Client: What surface does the binder cover on this Actinomycetes protein-tyrosine-phosphatase?
Target: MTISVMTVCTGNMCRSPLAERLLAIRAAAVGLDVVVDSAGTRAANGMEIHRETRRVLRGYGGDGGGFASRLLTARLLSGRDLVLTATRAHRDAVQELAPMLWKKTYTILEAARLADADETVTVEGLARARLSITTDDPALDVEDPIGRDPEVFDRTGAQISDAVDSIVRLLGRG
Starting minibinder: MDDDDLLFEEEEDEFDKLVRRAYRTLNEIRKYLERNGASEEVKRAIYEAQDALMKLYKEVKRA

Backbone model:
């Protein structure tokens, strides 16, 4: 069964493309049948991944080719098993746009935290596992690197890379 | 039954708006309760309320 995942940030040029590509690569590397794409809450359509994000992605063994940014719509959320957002504000925006996905929408760091806290939790179990944490915690946000120094891209990239490993383990459980 | 098909409607009617507002309010209540140390049992009650709201929405839209 193919698992459909969407990653979401604001511009769909930095955080969500990095998460998308790393998740796709690493899930495939462990034999998971996962499809991943991304969108942005205020994205222009057709933009390339940010130059600094491409650098970070290549450092993790990924490639930015064939990417075009997209504005998030309710239609793009149809059929998703999991939606992973860069921040709590993006999580709220997705849940408001598509309330029926409330059990399937988490920040990247939130999903990673839930996956790490209980090695038995599956994607379907996330909504109940969420009851055991504080979901309105600023630590669950990935900082927006746009317009910032390369070190911010490195730091947020590492944060996303680590969270993606946890999420791949989660996806493999079930 | 997966209800993501209900997400394709481009135009919101009054019921859609009421449900969206109710969901937002329940989510704000959950955040408030979290900040104030609510037990897992209390947070489960909000979870059940949100689930019931989405079930109601599905039933009305299928009618």
């Amino acid at each position: 069964m193919t698992i459909s995942v969407m990653t979401v940030c604001t511009g769909n040029m930095c955080r969500s493309p990095l998460a998308e590509r790393l998740l796709a690569i690493r899930a495939a590397a462990v034999g998971l049948d996962v499809v991943v794409d991304s969108a942005g809450t205020r994205a222009a359509n057709g933009m390339e991944i940010h130059r600094e994000t491409r650098r970070v992605l290549r450092g993790y063994g990924g490639d930015g080719g064939g990417f075009a940014s997209r504005l998030l719509t309710a239609r793009l959320l149809s059929g998703r098993d999991l939606v992973l957002t860069a921040t709590r504000a993006h999580r709220d925006a997705v849940q408001e746009l598509a309330p029926m996905l409330w059990k399937k929408t988490y920040t990247i760091l939130e999903a990673a935290r839930l996956a790490d806290a209980d090695e038995t939790v599956t994607v379907e179990g996330l909504a109940r596992a969420r009851l055991s944490i504080t979901t309105d915690d600023p630590a669950l946000d990935v900082e927006d690197p746009i317009g910032r120094d390369p070190e911010v891209f490195d730091r947020t990239g590492a944060q996303i890379s680590d969270a993606v490993d946890s999420i791949v383990r989660l996806l493999g459980r079930g | 039954m997966d209800d993501d098909d209900l997400l394709f409607e481009e135009e919101e009617d009054e019921f859609d708006k009421l449900v969206r507002r109710a969901y937002r309010t329940l989510n704000e209540i959950r955040k408030y309760l979290e900040r104030n140390g609510a037990s897992e049992e209390v947070k489960r009650a909000i979870y059940e309320a949100q689930d019931a709201l989405m079930k109601l929405y599905k039933e009305v839209k299928r009618a």

Consultant: Two binder helices and a loop lie across a patch centred on the target's P99, M100 and W102, flanked by charged residues. The binder ends at position 63, so higher numbers belong to the target. All structures and binding outcomes here are computed, not measured.

Client: What about E to R at position 34, D to L at 51 and Y to T at 57?

Consultant: The calculation strongly disfavors this variant. Originally, E34 on the first helix hydrogen-bonds to T135, while on the second D51 pairs with K103 and Y57 rests against M100. No reliable binding arrangement emerges afterwards, and blame cannot be divided.

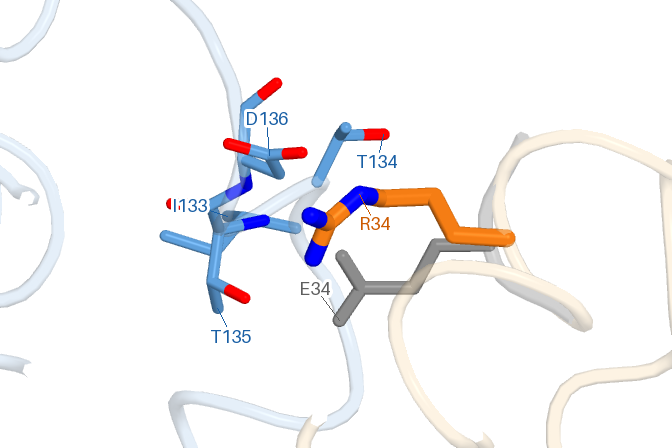
E to R at 34 on the earlier pose, near target T134 and T135, with the old side chain gray, the new orange and the target blue. Here and below, any dashes link polar atoms that lie close in one sampled model; the text goes by what most predictions agree on, which may be fewer bonds.

Client: D to S at 4 and E to L at 40?

Consultant: The pair is predicted to be helpful and becomes the current lead. In the loop, D4 only grazed S78, whereas S4 sits against G79. On the second helix, L40 meets L131 more fully than glutamate did, plausibly because both are hydrophobic.

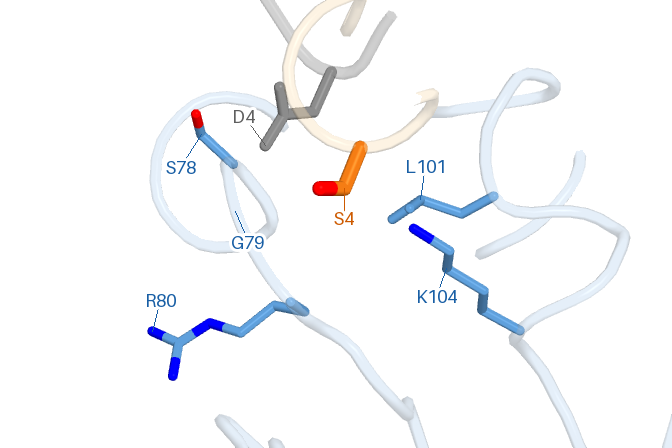
D to S at 4, with target S78 and G79.

Client: S to D at 4, L to E at 6 and Y to M at 47?

Consultant: Together they are predicted to be very harmful. The loop lets go of G79 and M100. On the second helix, methionine keeps W102 and L131 but loses the tyrosine's reach to A127 and R128.

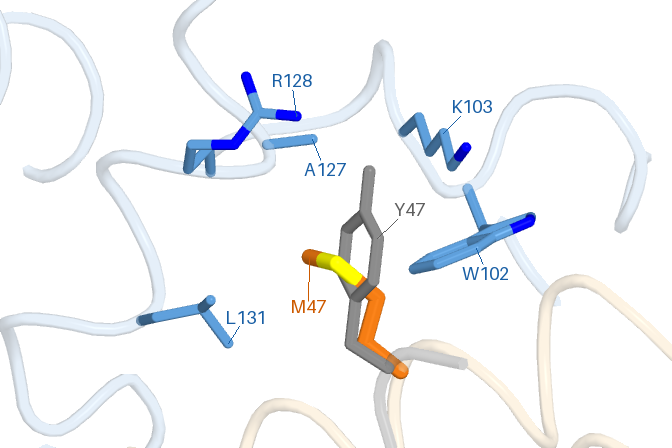
Y to M at 47, with target W102, A127, R128 and L131.

Client: E to D at 10, R to E at 44 and Q to K at 50?

Consultant: The calculation favors these, and all carry forward into the current lead. On the second helix, R44 sat near the target's R128, so glutamate probably relieves repulsion. K50 lies against W102 as glutamine did, and loop position 10 loses only a faint touch on R75.

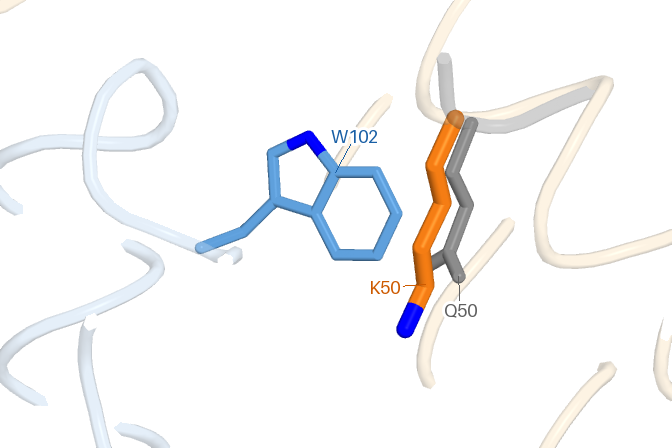
Q to K at 50, with target W102.

Client: K to D at 43, E to D at 44 and E to D at 48?

Consultant: This variant is heavily disfavored. On the second helix, K43 lay along L131 and hydrogen-bonded to its backbone, which short, acidic aspartate cannot replicate. D48 still pairs with R128 and position 44 stays marginal, so I suspect position 43.

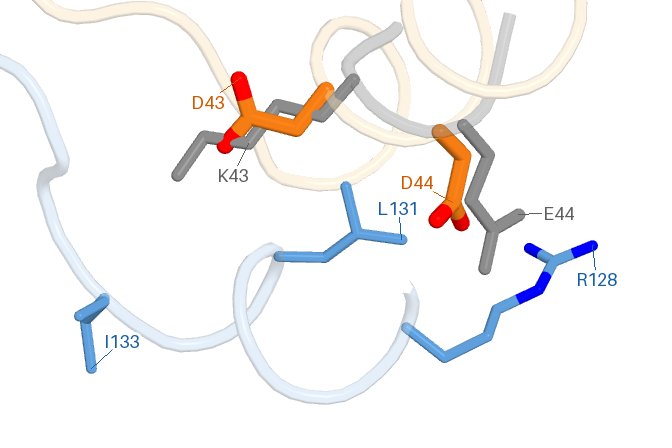
K to D at 43 and E to D at 44, with target R128 and L131.

Client: K to F at 31 and R to Y at 35?

Consultant: Considerable harm is predicted. F31, on the first helix, touches D136 but forfeits the lysine's salt bridge to D92, and position 35 loses its slight contact with D136. Aromatic rings seem poorly suited to this acidic edge.

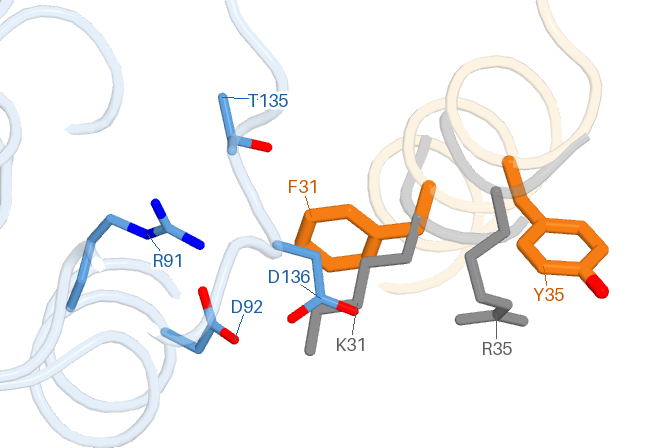
K to F at 31 and R to Y at 35, with target D92 and D136.

Client: E to K at 34, Y to I at 47 and E to I at 48?

Consultant: These are strongly disfavored, leaving no dependable modelled arrangement. They remove E34's hydrogen bonds around T135, Y47's broad contact from W102 to L131, and E48's salt bridge to R128 all at once.

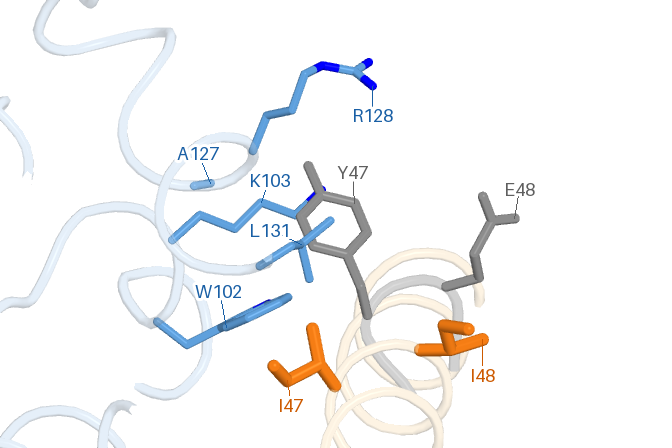
Y to I at 47 and E to I at 48, with target W102, R128 and L131.

Client: L to F at 7 and K to Y at 50?

Consultant: The prediction is that they are very harmful. Loop residue L7 nestled among L77, S78 and L101, but phenylalanine meets R75 instead. Y50 still touches W102, while the binder's Y23 loses both W102 and Q95, perhaps through crowding.

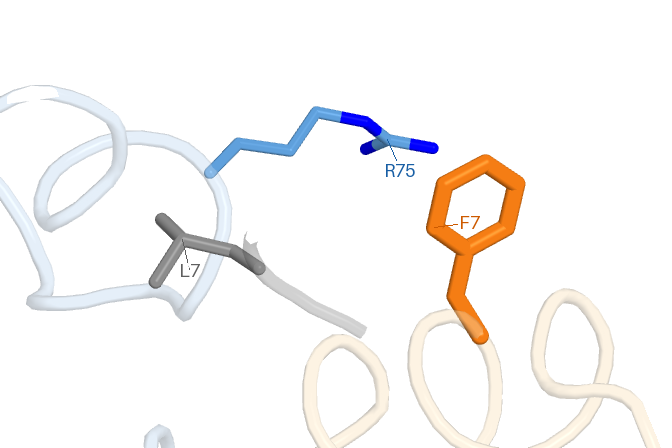
L to F at 7, with the old binder laid onto the new pose, near target R75.

Client: S to D at 4, Y to F at 23 and K to Q at 50?

Consultant: These are predicted to be harmless, and the current lead stays. Position 4 loses its hydrogen bond to G79. On the first helix, F23 gives up the bond to Q95 but keeps P99 and W102, suggesting the ring matters more than the hydroxyl. Q50 still meets W102.

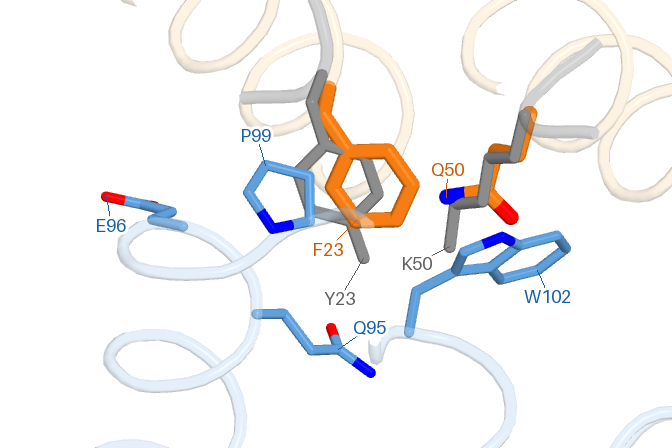
Y to F at 23 and K to Q at 50, with target Q95, P99 and W102.

Client: Y to R at 23, E to F at 34 and Y to F at 47?

Consultant: The calculation disfavors them by a wide margin, and the binder shifts. R23 pairs with E96 but leaves W102, and F34 trades hydrogen bonds around T135 for contact with L131. F47 retains all the tyrosine's partners, making it the least likely cause.

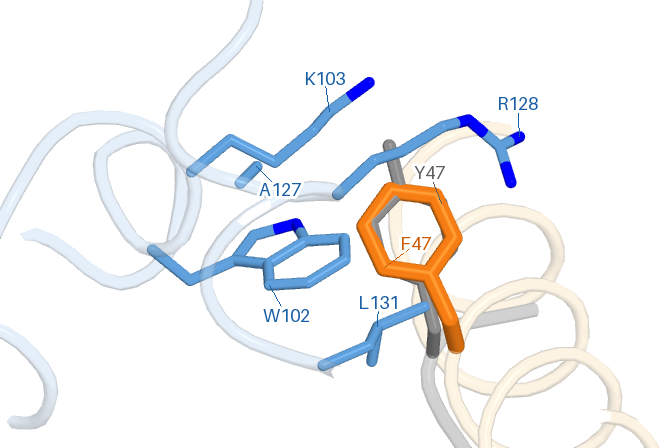
Y to F at 47, with target W102, K103, R128 and L131.

Client: L to I at 7 and K to Q at 50?

Consultant: This pair is predicted to be harmful. Isoleucine keeps S78 but loses L77 and L101, while Q50 stays on W102. Since that glutamine was tolerated earlier, isoleucine's different branching is the likelier problem.

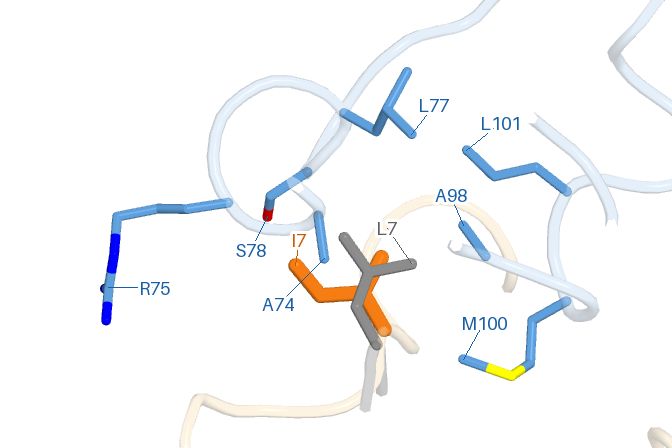
L to I at 7, with target L77, S78 and L101.

Client: K to L at 31 and K to Y at 50?

Consultant: The calculation comes out strongly against both together. Uncharged L31 only brushes D92, with no salt bridge. Y50 stays on W102, and Y23 again loses Q95 and W102, which strengthens the crowding idea.

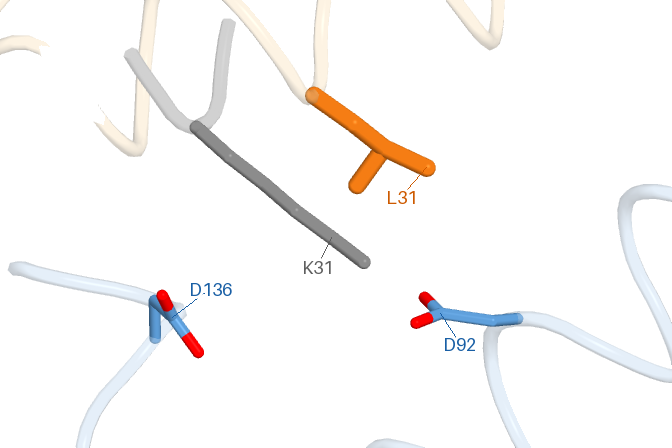
K to L at 31, with target D92 and D136.

Client: K to V at 17, R to G at 30 and A to S at 63?

Consultant: They are predicted to be helpful, and this becomes the current lead. On the first helix, R30 hydrogen-bonded to T135 but sat near the positive R91. Glycine does neither, so relieved repulsion may outweigh the lost bond. Positions 17 and 63 make no lasting target contact, though they could contribute indirectly.

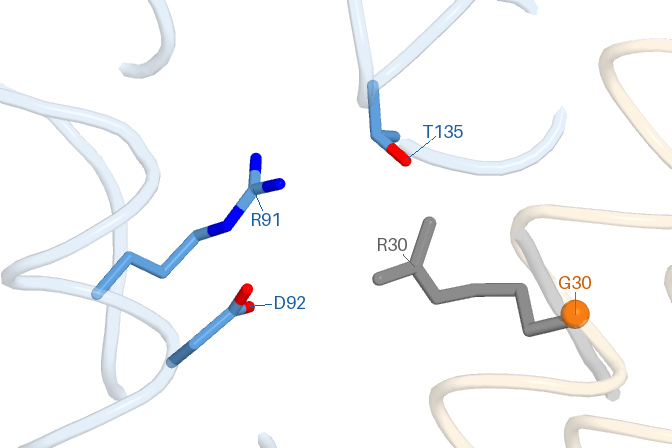
R to G at 30, with target R91 and T135.

Client: L to M at 6 and L to Q at 40?

Consultant: The calculation is indifferent, so neither is kept. By now L6 only skims M100, and methionine drifts clear. Q40 replaces a light touch on L131 with a hydrogen bond to its backbone.

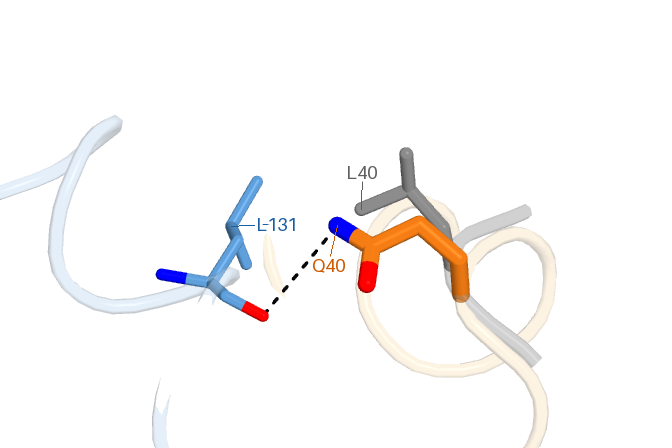
L to Q at 40, with target L131.

Client: L to A at 7, R to E at 20 and E to K at 48?

Consultant: This variant is disfavored. Small A7 loses L77, S78 and A98. On the first helix, E20 drops the arginine's hydrogen bond to the E96 backbone, and K48 cannot pair with the equally positive R128.

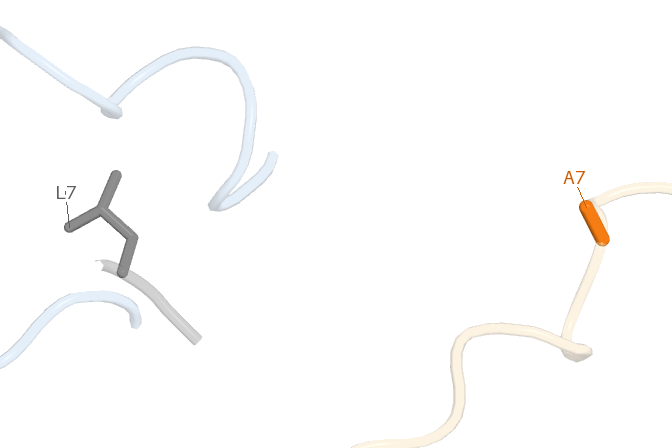
L to A at 7, with the old binder laid onto the new pose and no target residue close enough to draw.

Client: E to D at 48, E to A at 59 and R to F at 62?

Consultant: They are predicted to be harmless, but are not adopted. Shorter D48 scarcely reaches R128, so that salt bridge appears dispensable. Positions 59 and 62, late in the second helix, stay off the target.

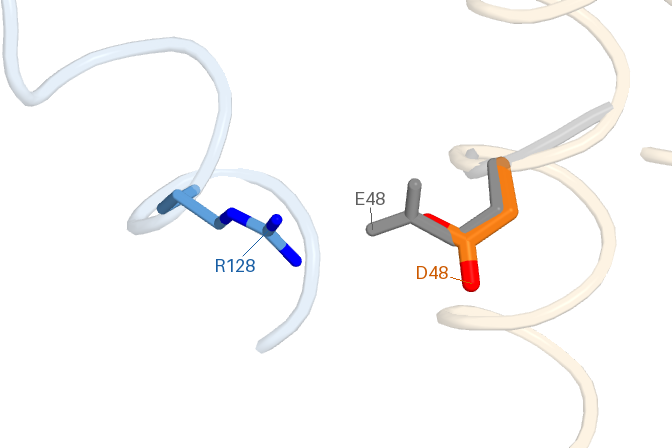
E to D at 48, with target R128.

Client: E to Y at 34, E to R at 44 and D to E at 51?

Consultant: The combination is predicted to be severely harmful. Y34 loses the hydrogen bonds to T135 and D136, and R44 puts positive charge back beside R128. E51 keeps the salt bridge to K103, so it looks least responsible.

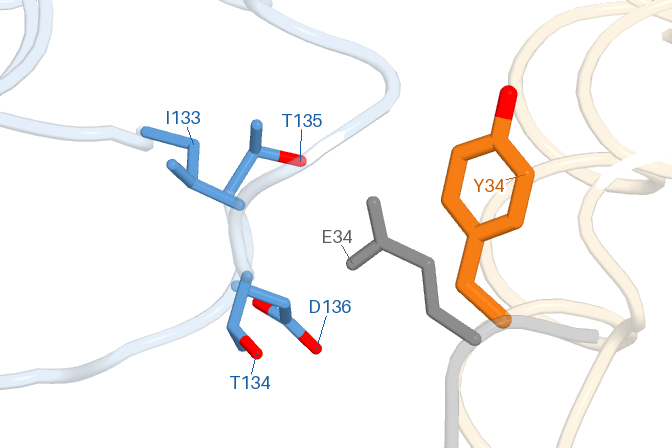
E to Y at 34, with target T135 and D136.

Client: F to M at 8 and E to P at 12?

Consultant: The calculation neither favors nor disfavors these loop swaps, and the current lead stands. M8 covers P99 as phenylalanine did, and position 12 remains out of contact.

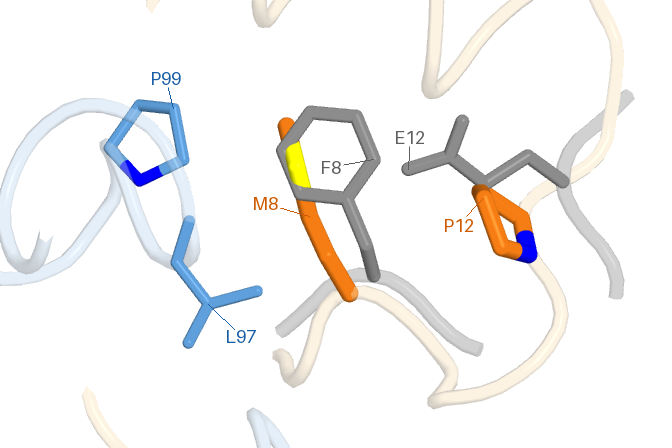
F to M at 8 and E to P at 12, with target L97 and P99.

Client: L to I at 7, E to D at 48 and K to Q at 50?

Consultant: These are disfavored by the calculation. I7 keeps S78 but moves from L77 and A98 to A74 and R75. D48 grazes R128 and Q50 holds W102. Both appeared in harmless variants, again implicating isoleucine.

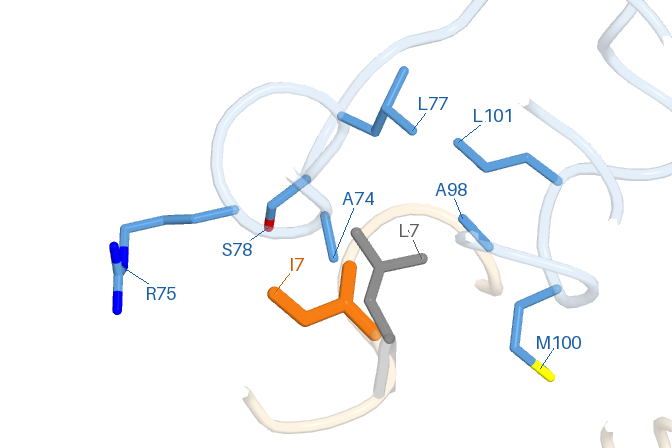
L to I at 7, with target A74, R75, L77 and A98.

Client: Which design is best overall?

Consultant: The one carrying S4, D10, V17, G30, L40, E44, K50 and S63, which the calculation strongly favors over the start: MDDSDLLFEDEEDEFDVLVRRAYRTLNEIGKYLERNGASLEVKEAIYEAKDALMKLYKEVKRS

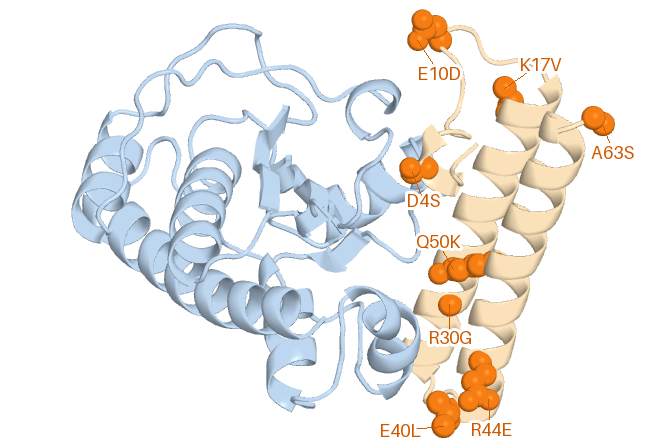
The final complex, with the target pale blue, the binder pale orange and changed side chains as orange spheres.

Client: So what does this target want?

Consultant: The predictions favor an aromatic ring at binder position 23 against P99 and W102, tyrosine at 47 spanning W102 to L131, and leucine at 7 beside L77. M54 and Y57 cover the area around M100. Around that core, they favor glutamate at 34 for hydrogen bonds near T135, lysine at 31 for D92, lysine at 43 for the L131 backbone, arginine at 20 for E96 and an acid at 51 for K103.

They argue against arginine at 30 or 44, near the target's own arginines, tyrosine at 50, and hydrophobic residues at 31. Because the swaps come in groups, each of these preferences is an inference.